# Antibody variants at the surface of the chemotaxis protein CheW

The starting design was an antibody Fv set against the chemotaxis protein CheW from Eubacteriales, on a site built largely from loops. Every structure and outcome here was computed rather than measured, with each effect judged by comparing predicted interfaces.

Target: MSTQLVLFKVNNEVFAISINHVNIIEKISDIYKVPDTPVYIEGLINLRGKVHTVFNLRKKFGYQPIDFDDNTRIIILNHESMVGLLVDEVFEIFSTEDSGIKPAPDLISGLSGKFFSGVVEKDGKIVLILDLDKLFEK

Starting design: VH: QVQLVQSGAEVKKPGASVKVSCKASGYNFTSKFMHWVRQAPGQGLEWMGRISPKPGAAKYAPRLQDRVTMTRDTSTSTVYMELSSLRSEDTAVYYCARFNYDEGLDYWGQGTTVTVSS VL: DVVMTQSPLSLPVTLGQPASISCKSSQSLLDINFDNALHWFQQRPGQSPRRLIYKASDRASGVPDRFSGSGSGTDFTLKISRVEAEDVGVYYCMQTDRLPWTFGQGTRLEIK

Structure prediction before any mutation:
Amino acid sequence: MSTQLVLFKVNNEVFAISINHVNIIEKISDIYKVPDTPVYIEGLINLRGKVHTVFNLRKKFGYQPIDFDDNTRIIILNHESMVGLLVDEVFEIFSTEDSGIKPAPDLISGLSGKFFSGVVEKDGKIVLILDLDKLFEK
Amino acid sequence: QVQLVQSGAEVKKPGASVKVSCKASGYNFTSKFMHWVRQAPGQGLEWMGRISPKPGAAKYAPRLQDRVTMTRDTSTSTVYMELSSLRSEDTAVYYCARFNYDEGLDYWGQGTTVTVSS
Amino acid sequence: DVVMTQSPLSLPVTLGQPASISCKSSQSLLDINFDNALHWFQQRPGQSPRRLIYKASDRASGVPDRFSGSGSGTDFTLKISRVEAEDVGVYYCMQTDRLPWTFGQGTRLEIK
């Protein structure tokens, strides 16, 4: 059985999310700040009349913030909540066998395994696969 | 006018399986998650799990995870809930309900009574 | 799992008088969209549940304005300003902030 992964970058590191969690990928638009929110909540965006909360993955992972550019994308999730993930770039859909997905280690690339469900090898590099339940844990 | 129409009542023996259907109409079937909730006689409501019709991915309540399977058929706009290894405590009315972020579980099926008795 | 606790579990009310039902969650229900992910359902005798209040305070379409919801975080209240005979049934709160979704035990409203 195979799994399709959307590959994206944060801080020059490659990460993945299952395509099953992706509704659509948008270019950045006006983000309206919400006071008194965690730093990784970038704000709200209105996409086709629907308001989404923008979750900044770079800030959630503890990397230095950067200015948005032409590569910046919001991954609108296929999720009960109206939420999108702000990432530095989205660049590929990668297919892999389920047997190629291994458990996420406790510590990799300066991050704990606390946001990830697994890893996969691509082109000799380890790619961390997001776990949305862990990501959105309070 | 959104409608969720469920299959008819079932009587089963312990150890058997049951598969309940829920046919949706009146909206874009693939645009909304479908949830299953059950209610044992005289008891409250228990969430069983949910399925995204596109792409058909499901999540289940941990207490039922080894025994429940949710599937769908997009050509007939129908979701299915299958519960295996039935026990007497699985006797309940089983409901499908559509999830709308703005209004929660906004439309409910009529319910399917499943009776498990020896 | 988030535990949802309703009180009272049985609520006899005189016709025309107000009713109030409490729902408390073991964890805050303020969700990622900054909504209180707390919803109220009514189940009349012999019927499927129907939506009543969503996001703690928003009345669903077709629900009479004598029904109102309030609260935030962990403490929520459903109020009926003037109980009518058609309001007999069981009322449930439910949280949708995190899986598994969980319901309160139900509050049975009866006319005295």

Numbering runs sequentially along each chain. Binder residues are marked VH or VL, and all others belong to CheW.

VH gathered around the target loop from Asn78 to Met82, where VH Phe33 and VH Phe99 lay against Glu80 and VH Arg50 formed a salt bridge with it. VL Ile32 and VL Phe34 covered a mostly hydrophobic patch that included Ile41, Leu44, Phe55 and Val83. Near the target's C-terminus, VH Lys59 paired with Asp133, while VL Leu30, VL Asp97 and VL Arg98 met Lys138.

## Round 1: VL Leu30Gln/Asp97Glu

For the VL Leu30Gln/Asp97Glu variant, predicted affinity declined sharply from the starting baseline. VL Leu30 had made a backbone hydrogen bond to Lys138, and VL Asp97 a salt bridge. The longer glutamate may have misplaced that charge, but the variant had no reliable pose, and the two effects could not be separated.

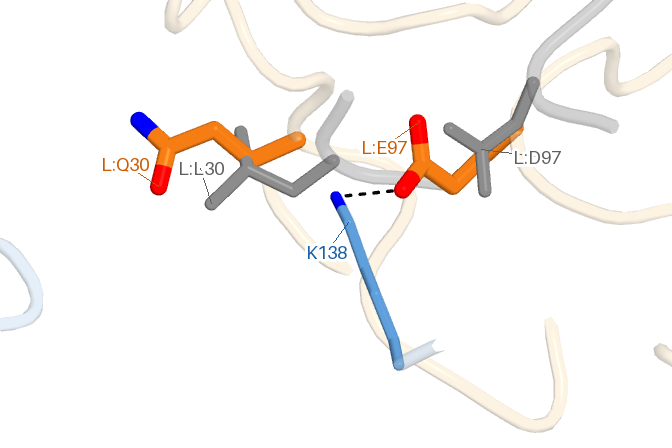
VL Leu30Gln/Asp97Glu beside Lys138, with old side chains in gray, new ones in orange and target residues in blue. The close-ups each come from a single predicted structure, whose polar contacts are dashed; the discussion ignores those that don't recur across predictions.

## Round 2: VL Trp101Tyr

The binder was modified through VL Trp101Tyr, and its computed affinity fell. The tryptophan had only grazed Glu80, and the variant could not be placed with confidence, so the contacts left the loss unexplained.

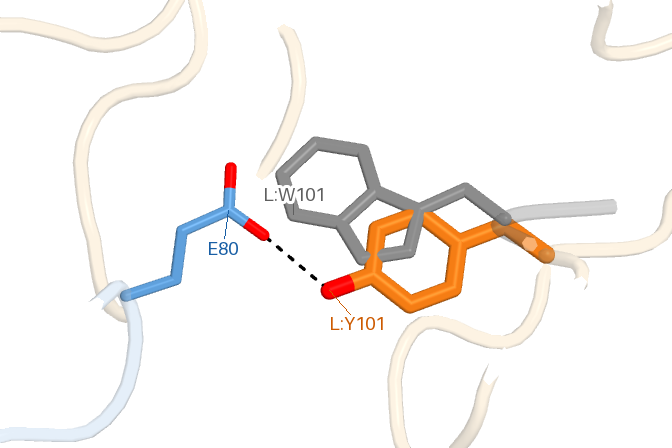
VL Trp101Tyr beside Glu80.

## Round 3: VH Lys54Tyr and VL Ile32His

VH Lys54Tyr with VL Ile32His yielded a binder expected to grip far less firmly than the baseline. VH Lys54 had made a backbone hydrogen bond to Asn78, while VL Ile32 nestled among Phe55, Val83 and Phe136. A polar histidine would probably suit that patch poorly, although the pose was uncertain and either edit could have been responsible.

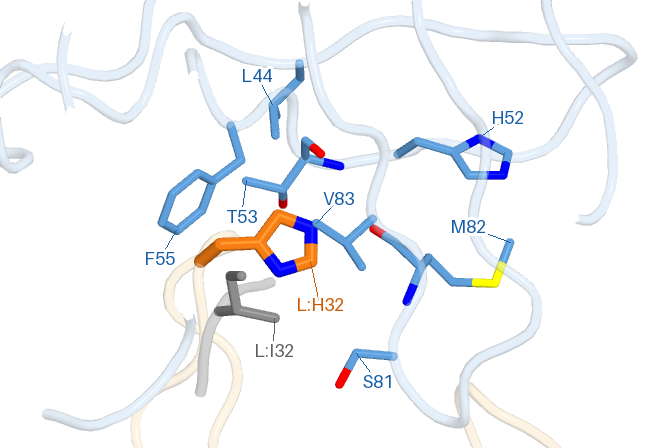
VL Ile32His laid onto the earlier pose, near Leu44, Thr53, Phe55 and Val83.

## Round 4: VH Phe99Leu

Per the model, binding moved steeply downward after VH Phe99Leu. The phenylalanine ring had rested against Glu80, and a smaller, branched leucine may not replace that flat surface. No dependable pose emerged, and the starting design remained the baseline.

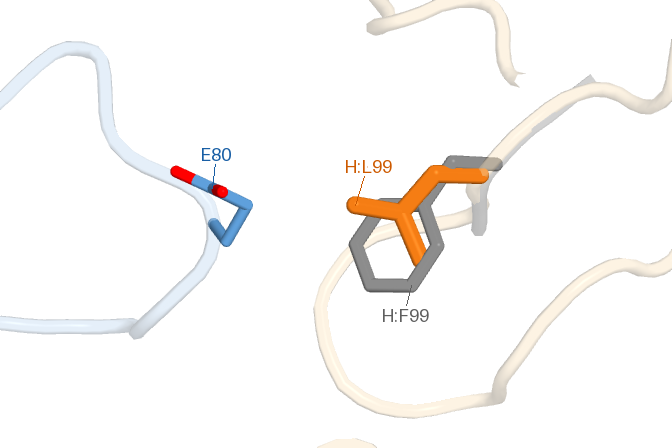
VH Phe99Leu beside Glu80.

## Round 5: VL Arg98Gln

VL Arg98Gln was predicted to enhance affinity and became the baseline. The arginine had pressed against Lys138, bringing two positive charges together. Neutral glutamine only brushed Glu137 and Lys138, so the gain probably came from relieving repulsion.

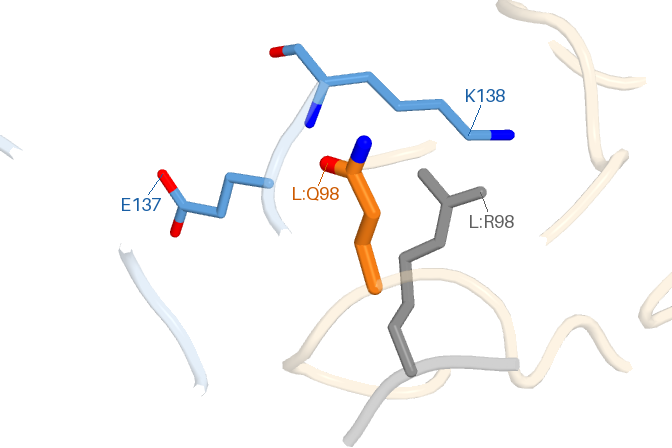
VL Arg98Gln with Glu137 and Lys138.

## Round 6: VH Pro55Leu and VL Gln98Tyr

With VH Pro55Leu and VL Gln98Tyr, the modelled complex seemed much more loosely bound than the baseline. The proline had leaned on Asn20, and the glutamine had skimmed the target's last two residues. Added bulk may have crowded either site, but there was no trustworthy pose to distinguish them.

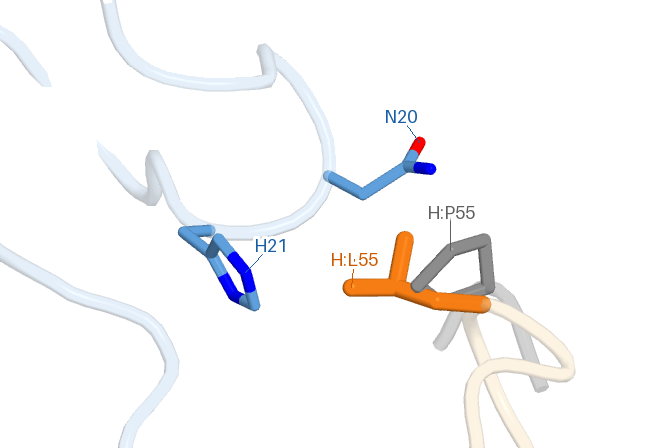
VH Pro55Leu laid onto the earlier pose, with Asn20 and His21.

## Round 7: VL Asp97Asn

For the VL Asp97Asn variant, predicted affinity declined. The salt bridge to Lys138 gave way to a faint contact, and VH Arg50 lost its packing against Glu80. Because asparagine is nearly the same shape as aspartate, the missing negative charge was the likeliest cause.

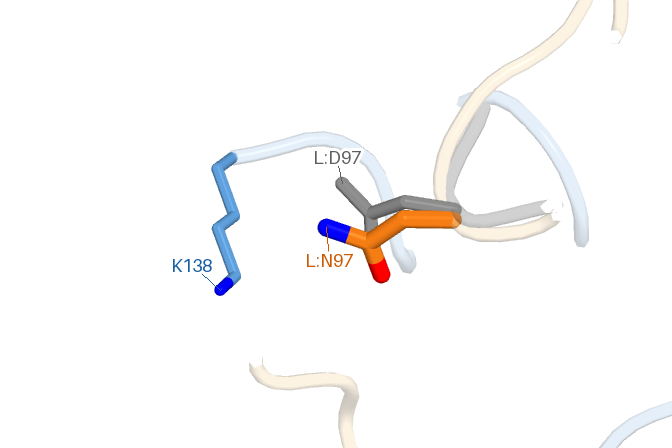
VL Asp97Asn beside Lys138.

## Round 8: VH Phe99Leu

VH Phe99Leu was introduced again, now alongside VL Gln98, and computed affinity fell far below the baseline. The ring against Glu80 was gone and the pose again unresolved, suggesting that the change near Lys138 could not compensate.

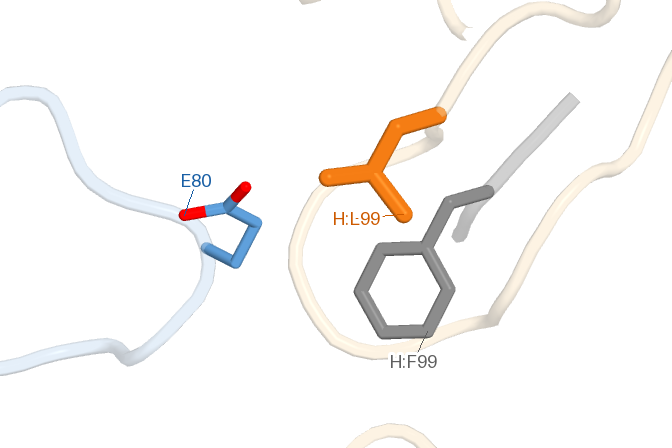
VH Phe99Leu and the target's Glu80.

## Round 9: VL Gln98Glu

VL Gln98Glu gave a binder predicted to hold CheW far less firmly than the baseline. The glutamine had lightly touched both Glu137 and Lys138. An acid might have paired with the lysine, but repulsion from Glu137 or neighbouring VL Asp97 may have outweighed that. No reliable pose was available to check this.

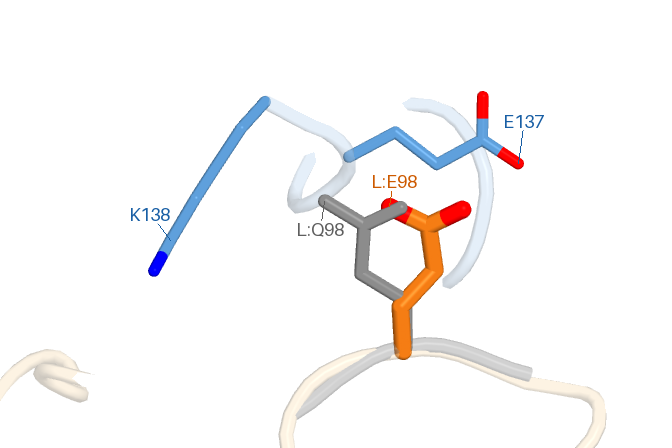
VL Gln98Glu laid onto the earlier pose, with Glu137 and Lys138.

## Round 10: VH Pro55Ala/Ala57Thr

Modelled binding moved upward after VH Pro55Ala/Ala57Thr, and both edits were carried forward. VH Ala55 kept the contact with Asn20, while VH Thr57 just reached His21 from a position that had lacked a steady partner. Elsewhere, VL Gln98 settled against Lys138 and VH Arg50 lost packing against Glu80. A freer backbone or the added hydroxyl could have helped, but neither edit was tested alone.

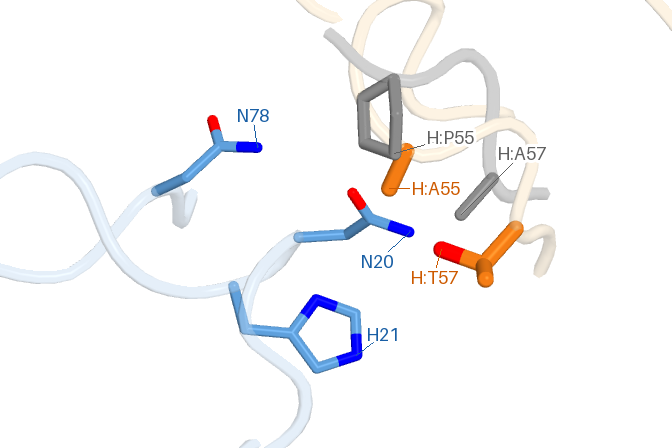
VH Pro55Ala/Ala57Thr with Asn20, His21 and Asn78.

## Round 11: VL Gln98Asn

VL Gln98Asn was predicted to strengthen binding and joined the baseline. By then the glutamine lay against Glu137 and Lys138 and hydrogen-bonded to the lysine's backbone, whereas asparagine scarcely reached either. Lighter contact did not explain the gain, though a shorter amide may be easier to accommodate there.

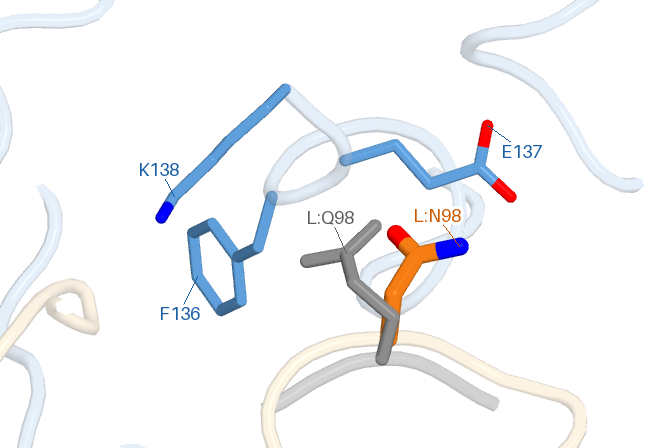
VL Gln98Asn with Phe136, Glu137 and Lys138.

## Round 12: VH Ser52Phe

With VH Ser52Phe, the predicted complex seemed much more tightly bound, and the edit was kept. The serine, hydrogen-bonded to Asn78 at the start, had been left with only marginal contact. Phenylalanine spanned His21 and Asn78, while VH Ala55 shifted from Asn20 to His21. The ring probably filled space that serine had left open.

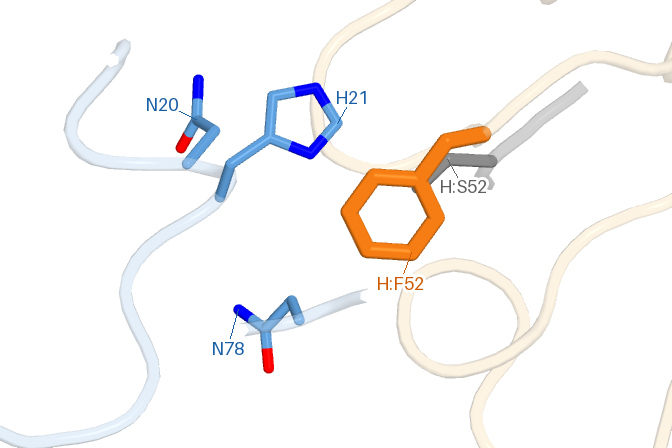
VH Ser52Phe with Asn20, His21 and Asn78.

## Round 13: VH His35Asn

For the VH His35Asn variant, computed affinity dropped far below the new baseline. The histidine had hydrogen-bonded to Glu80, but asparagine made no steady target contact. Although it can also donate hydrogen bonds, it was probably too short to reach.

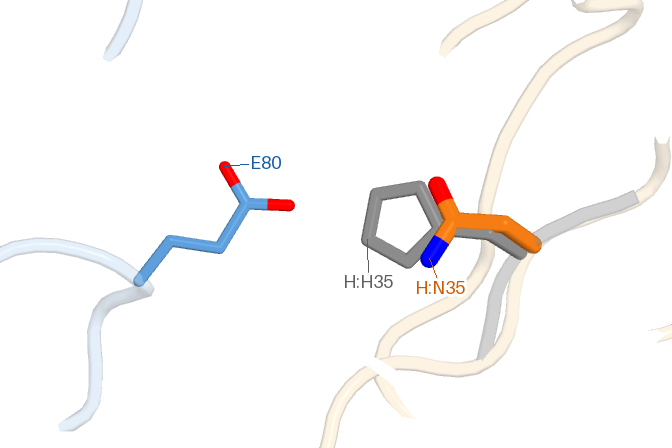
VH His35Asn beside Glu80.

## Round 14: VH Phe99Leu

The baseline was modified once more through VH Phe99Leu, and predicted affinity fell steeply. This time the pose could be read. Leucine still lay against Glu80, but VH His35 lost its hydrogen bond there, and both VH Phe52 and VH Ala55 left His21. The aromatic ring therefore seemed to support the seating of the surrounding interface.

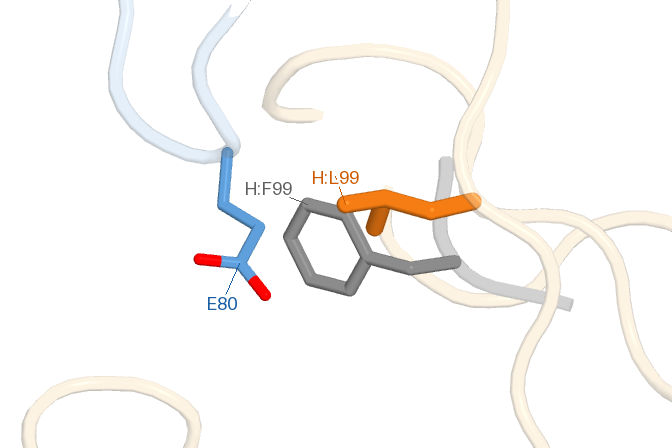
VH Phe99Leu shown with Glu80.

## Round 15: VH Phe33Asn

VH Phe33Asn yielded a binder expected to grip less firmly than the baseline. The ring had covered Asn78, His79 and Glu80, whereas asparagine reached only Glu80, adding a hydrogen bond. VH Phe52 also left Asn78, and VH Ala55 and VH Thr57 lost their hold on His21. The new bond apparently could not repay those losses.

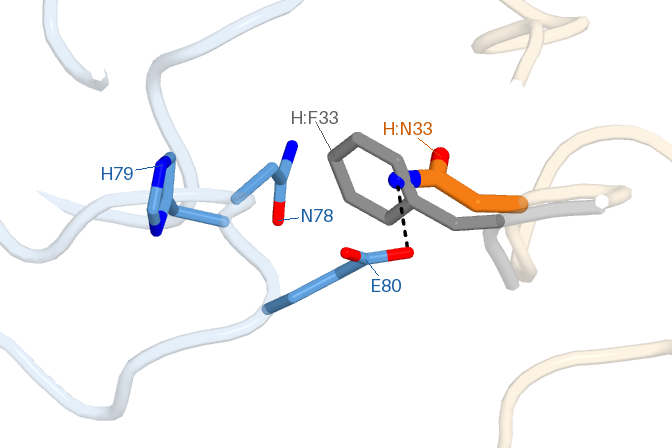
VH Phe33Asn with Asn78, His79 and Glu80.

## Round 16: VL Thr96Ser/Trp101Tyr

Per the model, binding after VL Thr96Ser/Trp101Tyr moved neither clearly up nor down, and the baseline was retained. Neither residue at VL 96 steadily touched CheW. Tyrosine exchanged the tryptophan's packing for a hydrogen bond to Glu80, against which VH Arg50 and VH Tyr101 gained packing. This trade may have balanced out, and the difference from round 2 could reflect either the serine or the intervening edits.

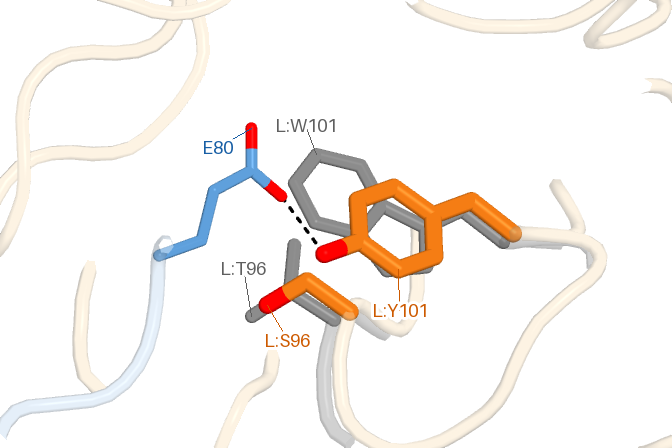
VL Thr96Ser/Trp101Tyr with Glu80.

## The final design and what CheW favors

The best design came from round 12 and carried VH Ser52Phe/Pro55Ala/Ala57Thr with VL Arg98Asn. It was predicted to bind far better than the start, through a confidently modelled interface.

Final design: VH: QVQLVQSGAEVKKPGASVKVSCKASGYNFTSKFMHWVRQAPGQGLEWMGRIFPKAGTAKYAPRLQDRVTMTRDTSTSTVYMELSSLRSEDTAVYYCARFNYDEGLDYWGQGTTVTVSS VL: DVVMTQSPLSLPVTLGQPASISCKSSQSLLDINFDNALHWFQQRPGQSPRRLIYKASDRASGVPDRFSGSGSGTDFTLKISRVEAEDVGVYYCMQTDNLPWTFGQGTRLEIK

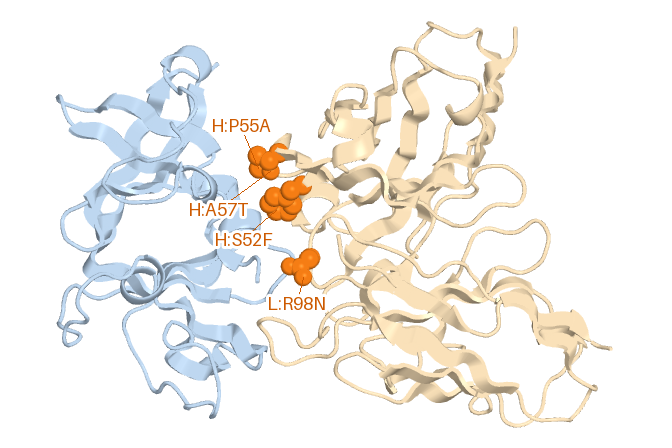
The whole final complex, with CheW in pale blue, the binder in pale orange and side chains that differ from the start as orange spheres.

The predictions favored enclosing Glu80 with aromatic rings at VH 33 and VH 99, a hydrogen-bonding histidine at VH 35 and a salt bridge from VH Arg50. Smaller replacements for either ring or the histidine all fared worse. Nearby, they strongly favored phenylalanine at VH 52 against His21 and Asn78, and also preferred alanine at VH 55 together with threonine at VH 57.

At the target's C-terminus, they favored aspartate at VL 97 to pair with Lys138 and a short, neutral amide at VL 98. VL Ile32 and VL Phe34 remained on the hydrophobic patch, VL Asn33 hydrogen-bonded to Thr53 and Met82, and VH Lys59 paired with Asp131 and Asp133, although none of these was varied alone. By these predictions, a binder should avoid a charge of either sign at VL 98, a neutral amide at VL 97 and smaller VH side chains around Glu80.